# Side-chain replacements in a minibinder against a transposase helix-turn-helix protein

The target is a protein annotated as containing a putative transposase helix-turn-helix domain, and the sequence used may be only one domain of it. Its site is largely helical, with a loop at one side, and mixes aromatic, aliphatic and polar residues. The binder is a helical miniprotein of 91 residues.

Target sequence: MLLGFKTELHPNNRQKTLLAKHAGVARHAYNWGLWLTRNILDHNSNNSSGKLKFPTSIDLHKLLVAMVKPNNYWYYEVSKTAPQYALRYLSNAWKRCFSKVSAQPKFKKKR

Starting binder sequence: MKSREARELMIQLMEAMIYHIKRNGGKLDEEYVRTYLRKMKNKYGISEERFEALVEVFANPPLFRILAKYVGENSSDREFRRAYRILKEIQ

In silico complex, binder last:
């Protein structure tokens, strides 16, 4: 089990930059995944044939690695768990929406 | 892989998709796709895992078009945006 790092206590400028990079990647991956899933639903509602499978969090991460990370090098500056958790969170939000427990997930803003 | 090389790869993939859609009535020849992607894998040092993901995407034109839309609409790269506009028009 990982212990807390000193960065959680009193981060210096380098540590603040790294934390911001992790937060930015997570937010970007979540918003990209939401954009993609909404476009897939829109495609499927506008097309009676050739429907696309609604992606799992694993599917979303594969697509992100293939299509997003290469054009956004700053993804490689953080742990790959940041985008993975963000996409898992998105997938769970969609599951709740499809079960009519929650509204559609919403885009995240930078505060 | 450098960000410039990744951008070049994506532009080449879009141009290959456009070419094959125009010649094959909107379908891609799977053997061509794999051969082309293998050449790109060697040229840019792409991992086997990323190569496999690219094959799945490239063999699924509606999915590739949605993904290209995101990149084309959010990229400042004029070649990317031009390729996306052409891809959109050849449906």
């Amino acid at each position: 089990m990982l212990l807390g790092f000193k960065t959680e206590l009193h981060p210096n400028n380098r540590q603040k930059t790294l934390l911001a990079k992790h937060a930015g990647v997570a937010r970007h991956a979540y918003n990209w995944g939401l954009w993609l899933t909404r476009n897939i639903l829109d495609h499927n509602s506008n097309n009676s044939s050739g429907k696309l499978k609604f992606p799992t969090s694993i599917d979303l991460h594969k697509l992100l690695v293939a299509m997003v990370k290469p054009n956004n090098y700053w993804y490689y500056e953080v742990s790959k768990t940041a985008p993975q958790y963000a996409l898992r969170y998105l997938s769970n939000a969609w599951k709740r929406c499809f079960s009519k427990v929650s509204a559609q997930p919403k885009f995240k803003k930078k505060r | 892989m450098k960000s410039r090389e990744a951008r070049e790869l994506m532009i080449q993939l879009m141009e290959a998709m456009i070419y094959h859609i125009k010649r094959n009535g909107g379908k891609l020849d799977e053997e061509y796709v794999r051969t082309y992607l293998r050449k790109m894998k060697n040229k840019y040092g792409i991992s086997e895992e990323r190569f496999e993901a690219l094959v799945e995407v490239f063999a699924n034109p509606p999915l590739f078009r949605i993904l290209a839309k995101y990149v084309g609409e959010n990229s400042s790269d004029r070649e990317f945006r031009r390729a996306y506009r052409i891809l959109k028009e050849i449906q």

All structures and binding effects described here are computed, not measured. Each trial makes replacements in the current lead, initially the starting binder, and is compared with it.

## 1. I66→S + Y70→W

Carrying I66→S + Y70→W, the complex is predicted to be far less stable than the current lead. In helix 4 of the binder, I66 packs against target W35, N39 and I40, while Y70 lies against target W32 and W35 and hydrogen-bonds to H28. The variant has no reliable pose. Serine removes nonpolar surface and tryptophan adds bulk, and either could be responsible.

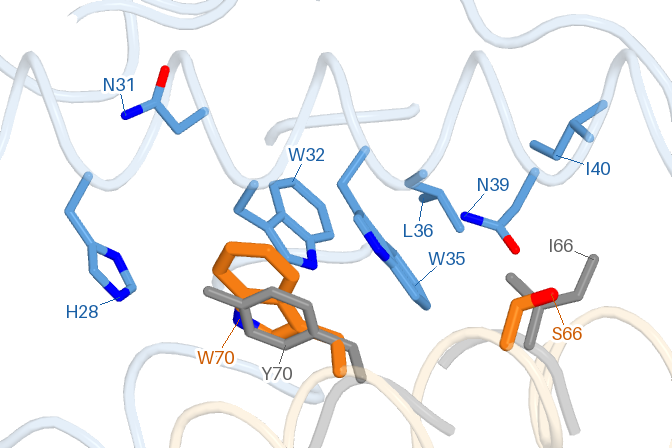
I66→S + Y70→W, with old side chains in gray, new ones in orange, and target residues, including H28, W32, W35, N39 and I40, in blue. In every panel, a dashed line is a polar contact in that particular model; some don't hold up in repeat predictions, and the text doesn't count them.

## 2. I66→V + L67→V

In the model, I66→V + L67→V pushes binding downward. Binder position 66 exchanges target W35, N39 and I40 for L36, and position 67 keeps target M67 but loses L36. Binder V57 gains target L63. Both replacements remain hydrophobic but are one carbon smaller, so together they may fill this surface less completely.

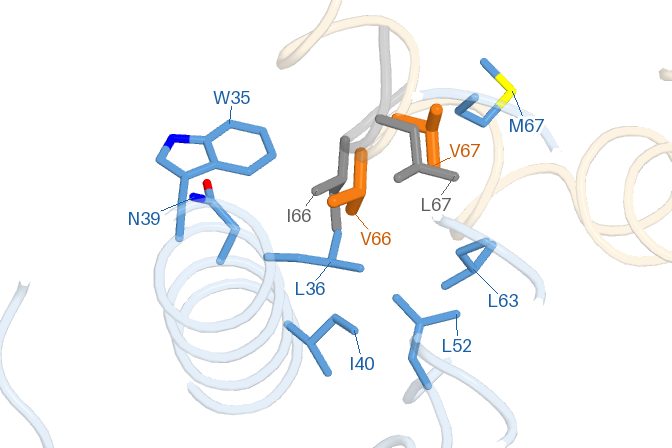
I66→V + L67→V near target W35, L36, N39, I40 and M67.

## 3. R50→T + Y70→N

For the R50→T + Y70→N variant, the interface is predicted to bind better, and it becomes the current lead. In helix 3, binder T50 still rests on target A66 but lacks the arginine's hydrogen bond to that residue's backbone and its contact with P70. Binder N70 keeps target W35 while giving up H28 and W32.

New contacts form elsewhere: binder S3 with target Y76, binder E49 with target K62, and binder Y84 with target M67. Smaller side chains may let the binder settle differently, although neither replacement can be credited alone.

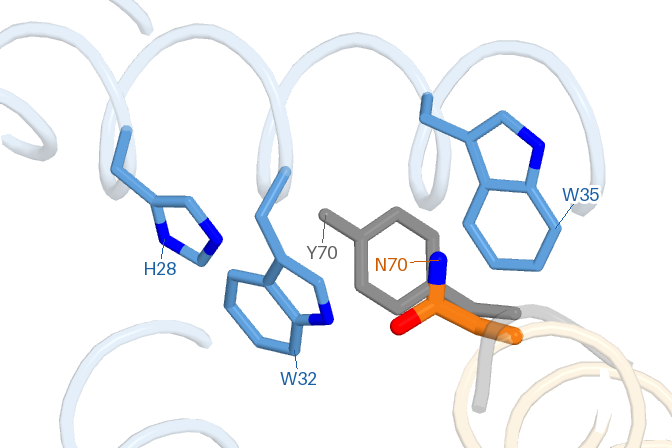
Y70→N beside target H28, W32 and W35.

## 4. A53→L + I66→K

With A53→L + I66→K, the modelled complex is much less stable than the current lead. Binder A53 sits against target K62, and binder I66 against target W35, N39 and I40. The variant cannot be placed with confidence. Leucine may crowd a close approach, or lysine may bring charge onto a largely nonpolar patch.

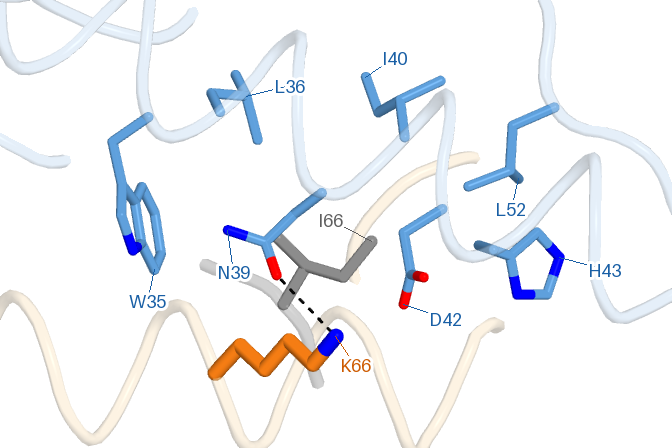
I66→K among target W35, L36, N39 and I40.

## 5. S3→G + Y84→H

S3→G + Y84→H drives predicted binding sharply downward. In helix 1, binder S3 packs against target Y73 and Y76, whereas glycine only grazes P70 and Y76. In helix 5, binder Y84 lies on target M67, but histidine finds no consistent partner. Binder V57 also loses target M67, while binder R7 gains target P70. Reduced cover of the methionine is a plausible cost, as is glycine's low helix propensity.

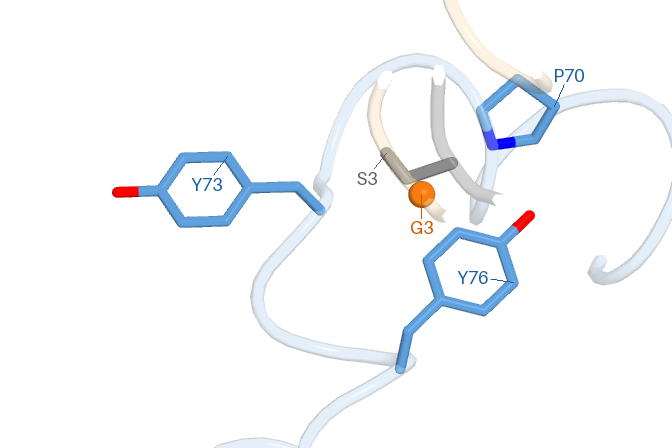
S3→G near target P70, Y73 and Y76.

## 6. L63→I

The L63→I variant is expected to bind far worse. Binder L63, in helix 4, only brushes target L52, yet the isoleucine variant has no dependable pose. So light a contact does not explain the result. Branching at the β-carbon may disturb the helix or its packing within the binder.

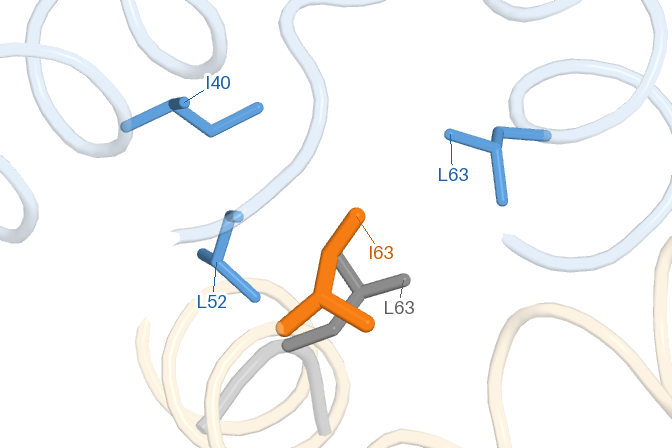
L63→I near target I40, L52 and L63.

## 7. N60→H + I66→L

Carrying N60→H + I66→L, the complex appears far less stable in the model than the current lead. Binder N60, in the loop before helix 4, lightly touches target L52, and histidine makes no lasting target contact. Binder L66 retains target N39 and I40 and trades W35 for L36. These modest shifts do not readily account for so large a loss.

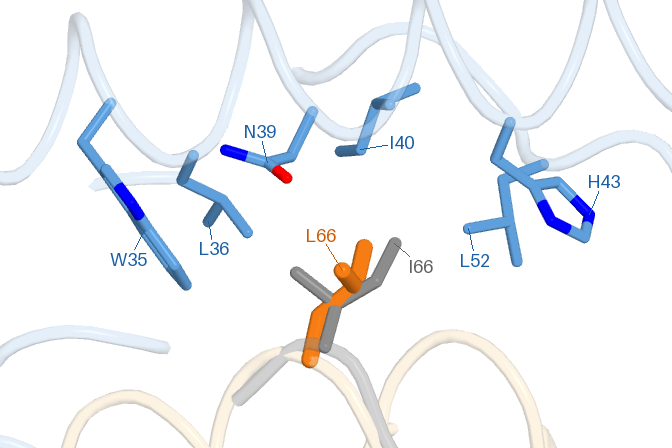
I66→L among target W35, L36, N39 and I40.

## 8. A6→V + L54→K

A6→V + L54→K lowers computed binding steeply. Binder A6 packs against target P70 and binder L54 against target A66, both small nonpolar partners. No trustworthy pose emerges for the variant. Valine may be too broad for the first contact, and lysine's charge may be poorly accommodated at the second.

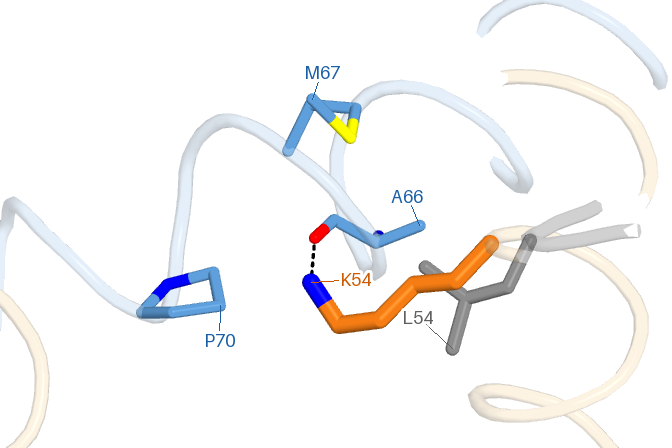
L54→K beside target A66, M67 and P70.

## 9. N60→Y + S75→H

For the N60→Y + S75→H variant, the predicted interface is much weaker. Both are loop positions at the margin of the interface, with binder N60 skimming target L52 and binder S75 skimming target N71. The variant's placement is uncertain. Rings may not fit where these small polar residues sit, though the contacts give little evidence.

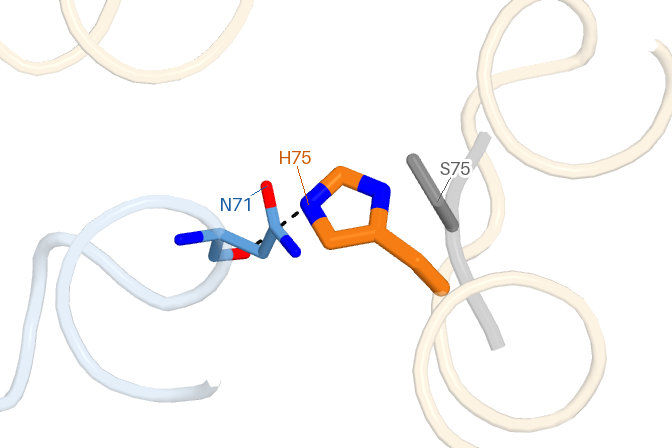
S75→H next to target N71.

## 10. V57→F + P62→A

With V57→F + P62→A, the complex is computed to be far less stable than the current lead. Binder A62 preserves the proline's contacts with target H43 and L52. Binder position 57, however, moves from target M67 to D59 and L63. Binder L67 and Y84 also lose target M67, binder F80 loses target N71, and binder E56 approaches the like-charged target D59.

Binder M14 gains target M67 and binder R7 hydrogen-bonds to target N71, apparently without compensating. The pattern suggests that the phenyl ring shifts the binder, but a contribution from losing the proline cannot be excluded.

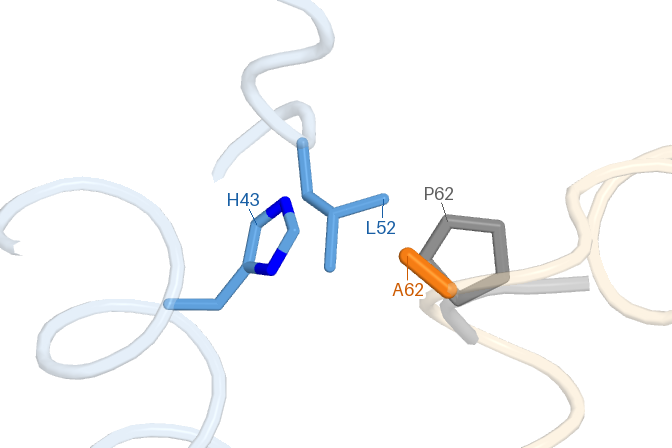
P62→A against target H43 and L52.

## 11. P62→D

P62→D pushes predicted binding downward. Near the start of helix 4, binder P62 packs against target H43 and L52, and aspartate keeps only H43. Binder I66 loses target I40 and binder Y84 loses target M67, while binder R7 gains target P70. A carboxylate is probably a poorer neighbor for leucine than proline's nonpolar ring.

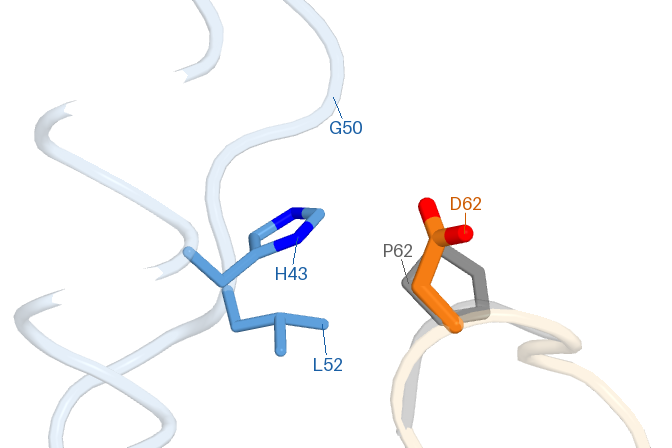
P62→D near target H43, G50 and L52.

## 12. N60→H

The N60→H variant is predicted to bind far worse. The faint contact of binder position 60 with target L52 disappears, and binder L63 now packs against that residue. Histidine alone is thus sufficient for a large loss, so trial 7 says little about I66→L. The contacts offer no clear cause. Asparagine may support a loop shape that neither histidine nor tyrosine maintains.

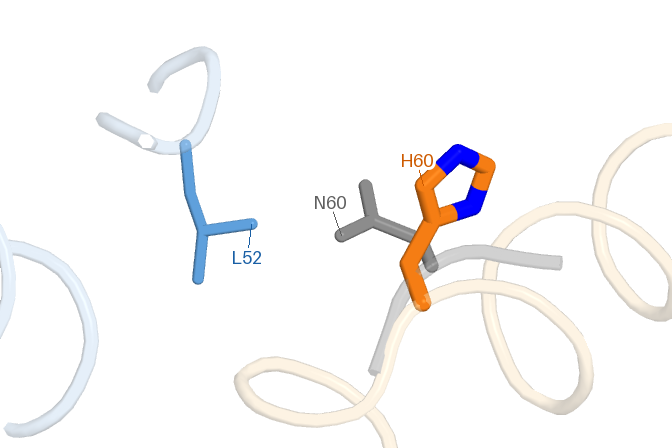
N60→H near target L52.

## 13. P62→Q

Carrying P62→Q, the modelled complex is less stable than the current lead. Like aspartate, glutamine at binder position 62 retains target H43 and loses L52. Because glutamine is neutral, charge alone is unlikely to explain both results. The loss of proline's nonpolar contact, or of its backbone rigidity, fits better.

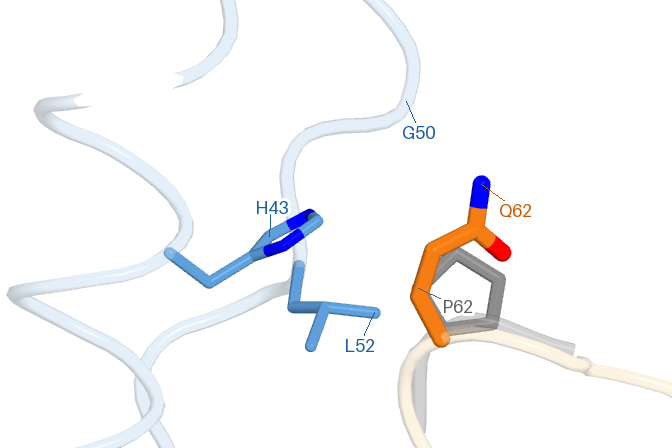
P62→Q near target H43, G50 and L52.

## 14. T50→I + A53→G

T50→I + A53→G sends expected binding sharply downward. Binder position 50 shifts from target A66 to V65, and G53 merely grazes target K62, L63 and A66, where alanine packs against K62. Binder F80 loses target N71, binder Y84 loses target M67, and binder E56 nears the like-charged target D59. Binder L63 and L67 gain target L52 and W32, respectively. A larger side chain close to a flexible glycine may reseat helix 3 unfavorably.

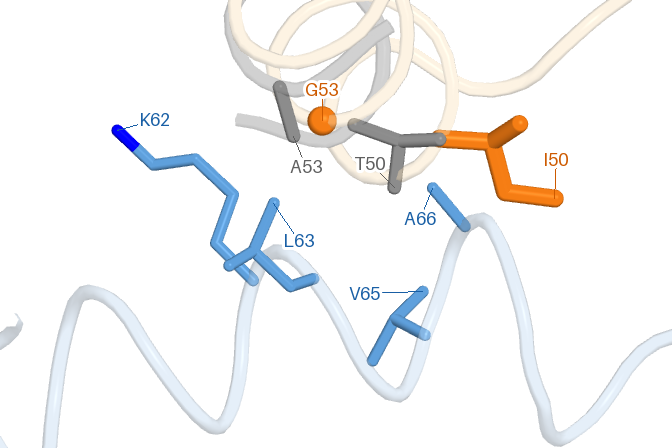
T50→I + A53→G facing target K62, L63, V65 and A66.

## 15. V71→T

For the V71→T variant, the interface is predicted to bind better, and it becomes the current lead. In helix 4, binder V71 makes only glancing contact with target N71. Threonine hydrogen-bonds to target W32 and packs against V68 and N71. Binder F58 also gains target M67, and binder L67 gains target W32.

Threonine resembles valine in shape, with a hydroxyl in place of one methyl. It probably supplies a polar partner for the tryptophan without needing more room.

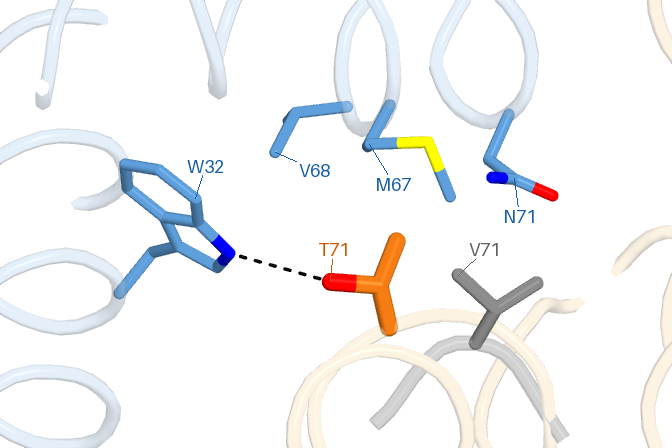
V71→T among target W32, M67, V68 and N71.

## 16. A53→L + N60→H

With A53→L + N60→H, the predicted complex is far less stable than the current lead. Binder A53 rests on target K62 and binder N60 just reaches target L52, but the variant yields no reliable pose. Since N60→H is strongly unfavorable alone in trial 12, the effect of leucine remains unresolved.

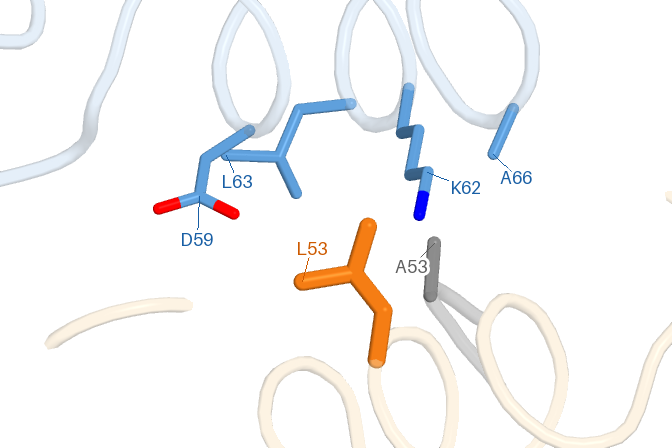
A53→L facing target D59, K62, L63 and A66.

## The best design and what the target favors

The best design comes from trial 15 and carries R50→T + Y70→N + V71→T. Its interface is modelled with confidence, and it is predicted to bind far better than the starting binder.

Final binder sequence: MKSREARELMIQLMEAMIYHIKRNGGKLDEEYVRTYLRKMKNKYGISEETFEALVEVFANPPLFRILAKNTGENSSDREFRRAYRILKEIQ

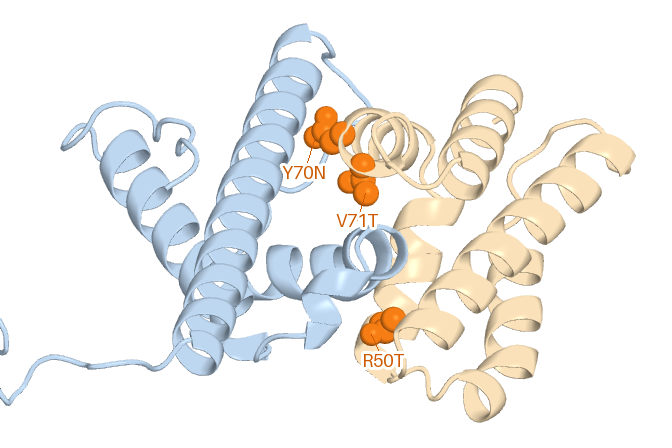
The whole final complex, with the target in pale blue, the binder in pale orange, and side chains that differ from the start as orange spheres.

The predictions favor a binder that covers two neighboring surfaces. On the first, helix 4 presents nonpolar side chains: P62 to target H43 and L52, L63 to target L52, I66 to target N39 and I40, and L67 to target W32 and L36. Binder K69 and N70 lie against target W35, and a small hydroxyl-bearing residue at binder position 71 hydrogen-bonds to target W32.

On the second, target M67 is covered by hydrophobic and aromatic binder residues V57, F58 and Y84. Compact binder T50 and nonpolar L54 meet target A66, binder E49 and A53 meet target K62, and binder A6, M10 and F80 meet target P70. Binder S75 and Y84 hydrogen-bond to target N71, and binder S3 rests on target Y76.

Single replacements argue most directly against histidine at binder position 60, isoleucine at 63, and aspartate or glutamine at 62. Paired replacements suggest, less firmly, avoiding added bulk at 6, 53, 57 and 75, lysine at 54 and 66, glycine at 3 and 53, and smaller side chains at 66 and 67. Overall, the predictions favor preserving the nonpolar packing and placing compact polar residues at binder positions 50, 70 and 71.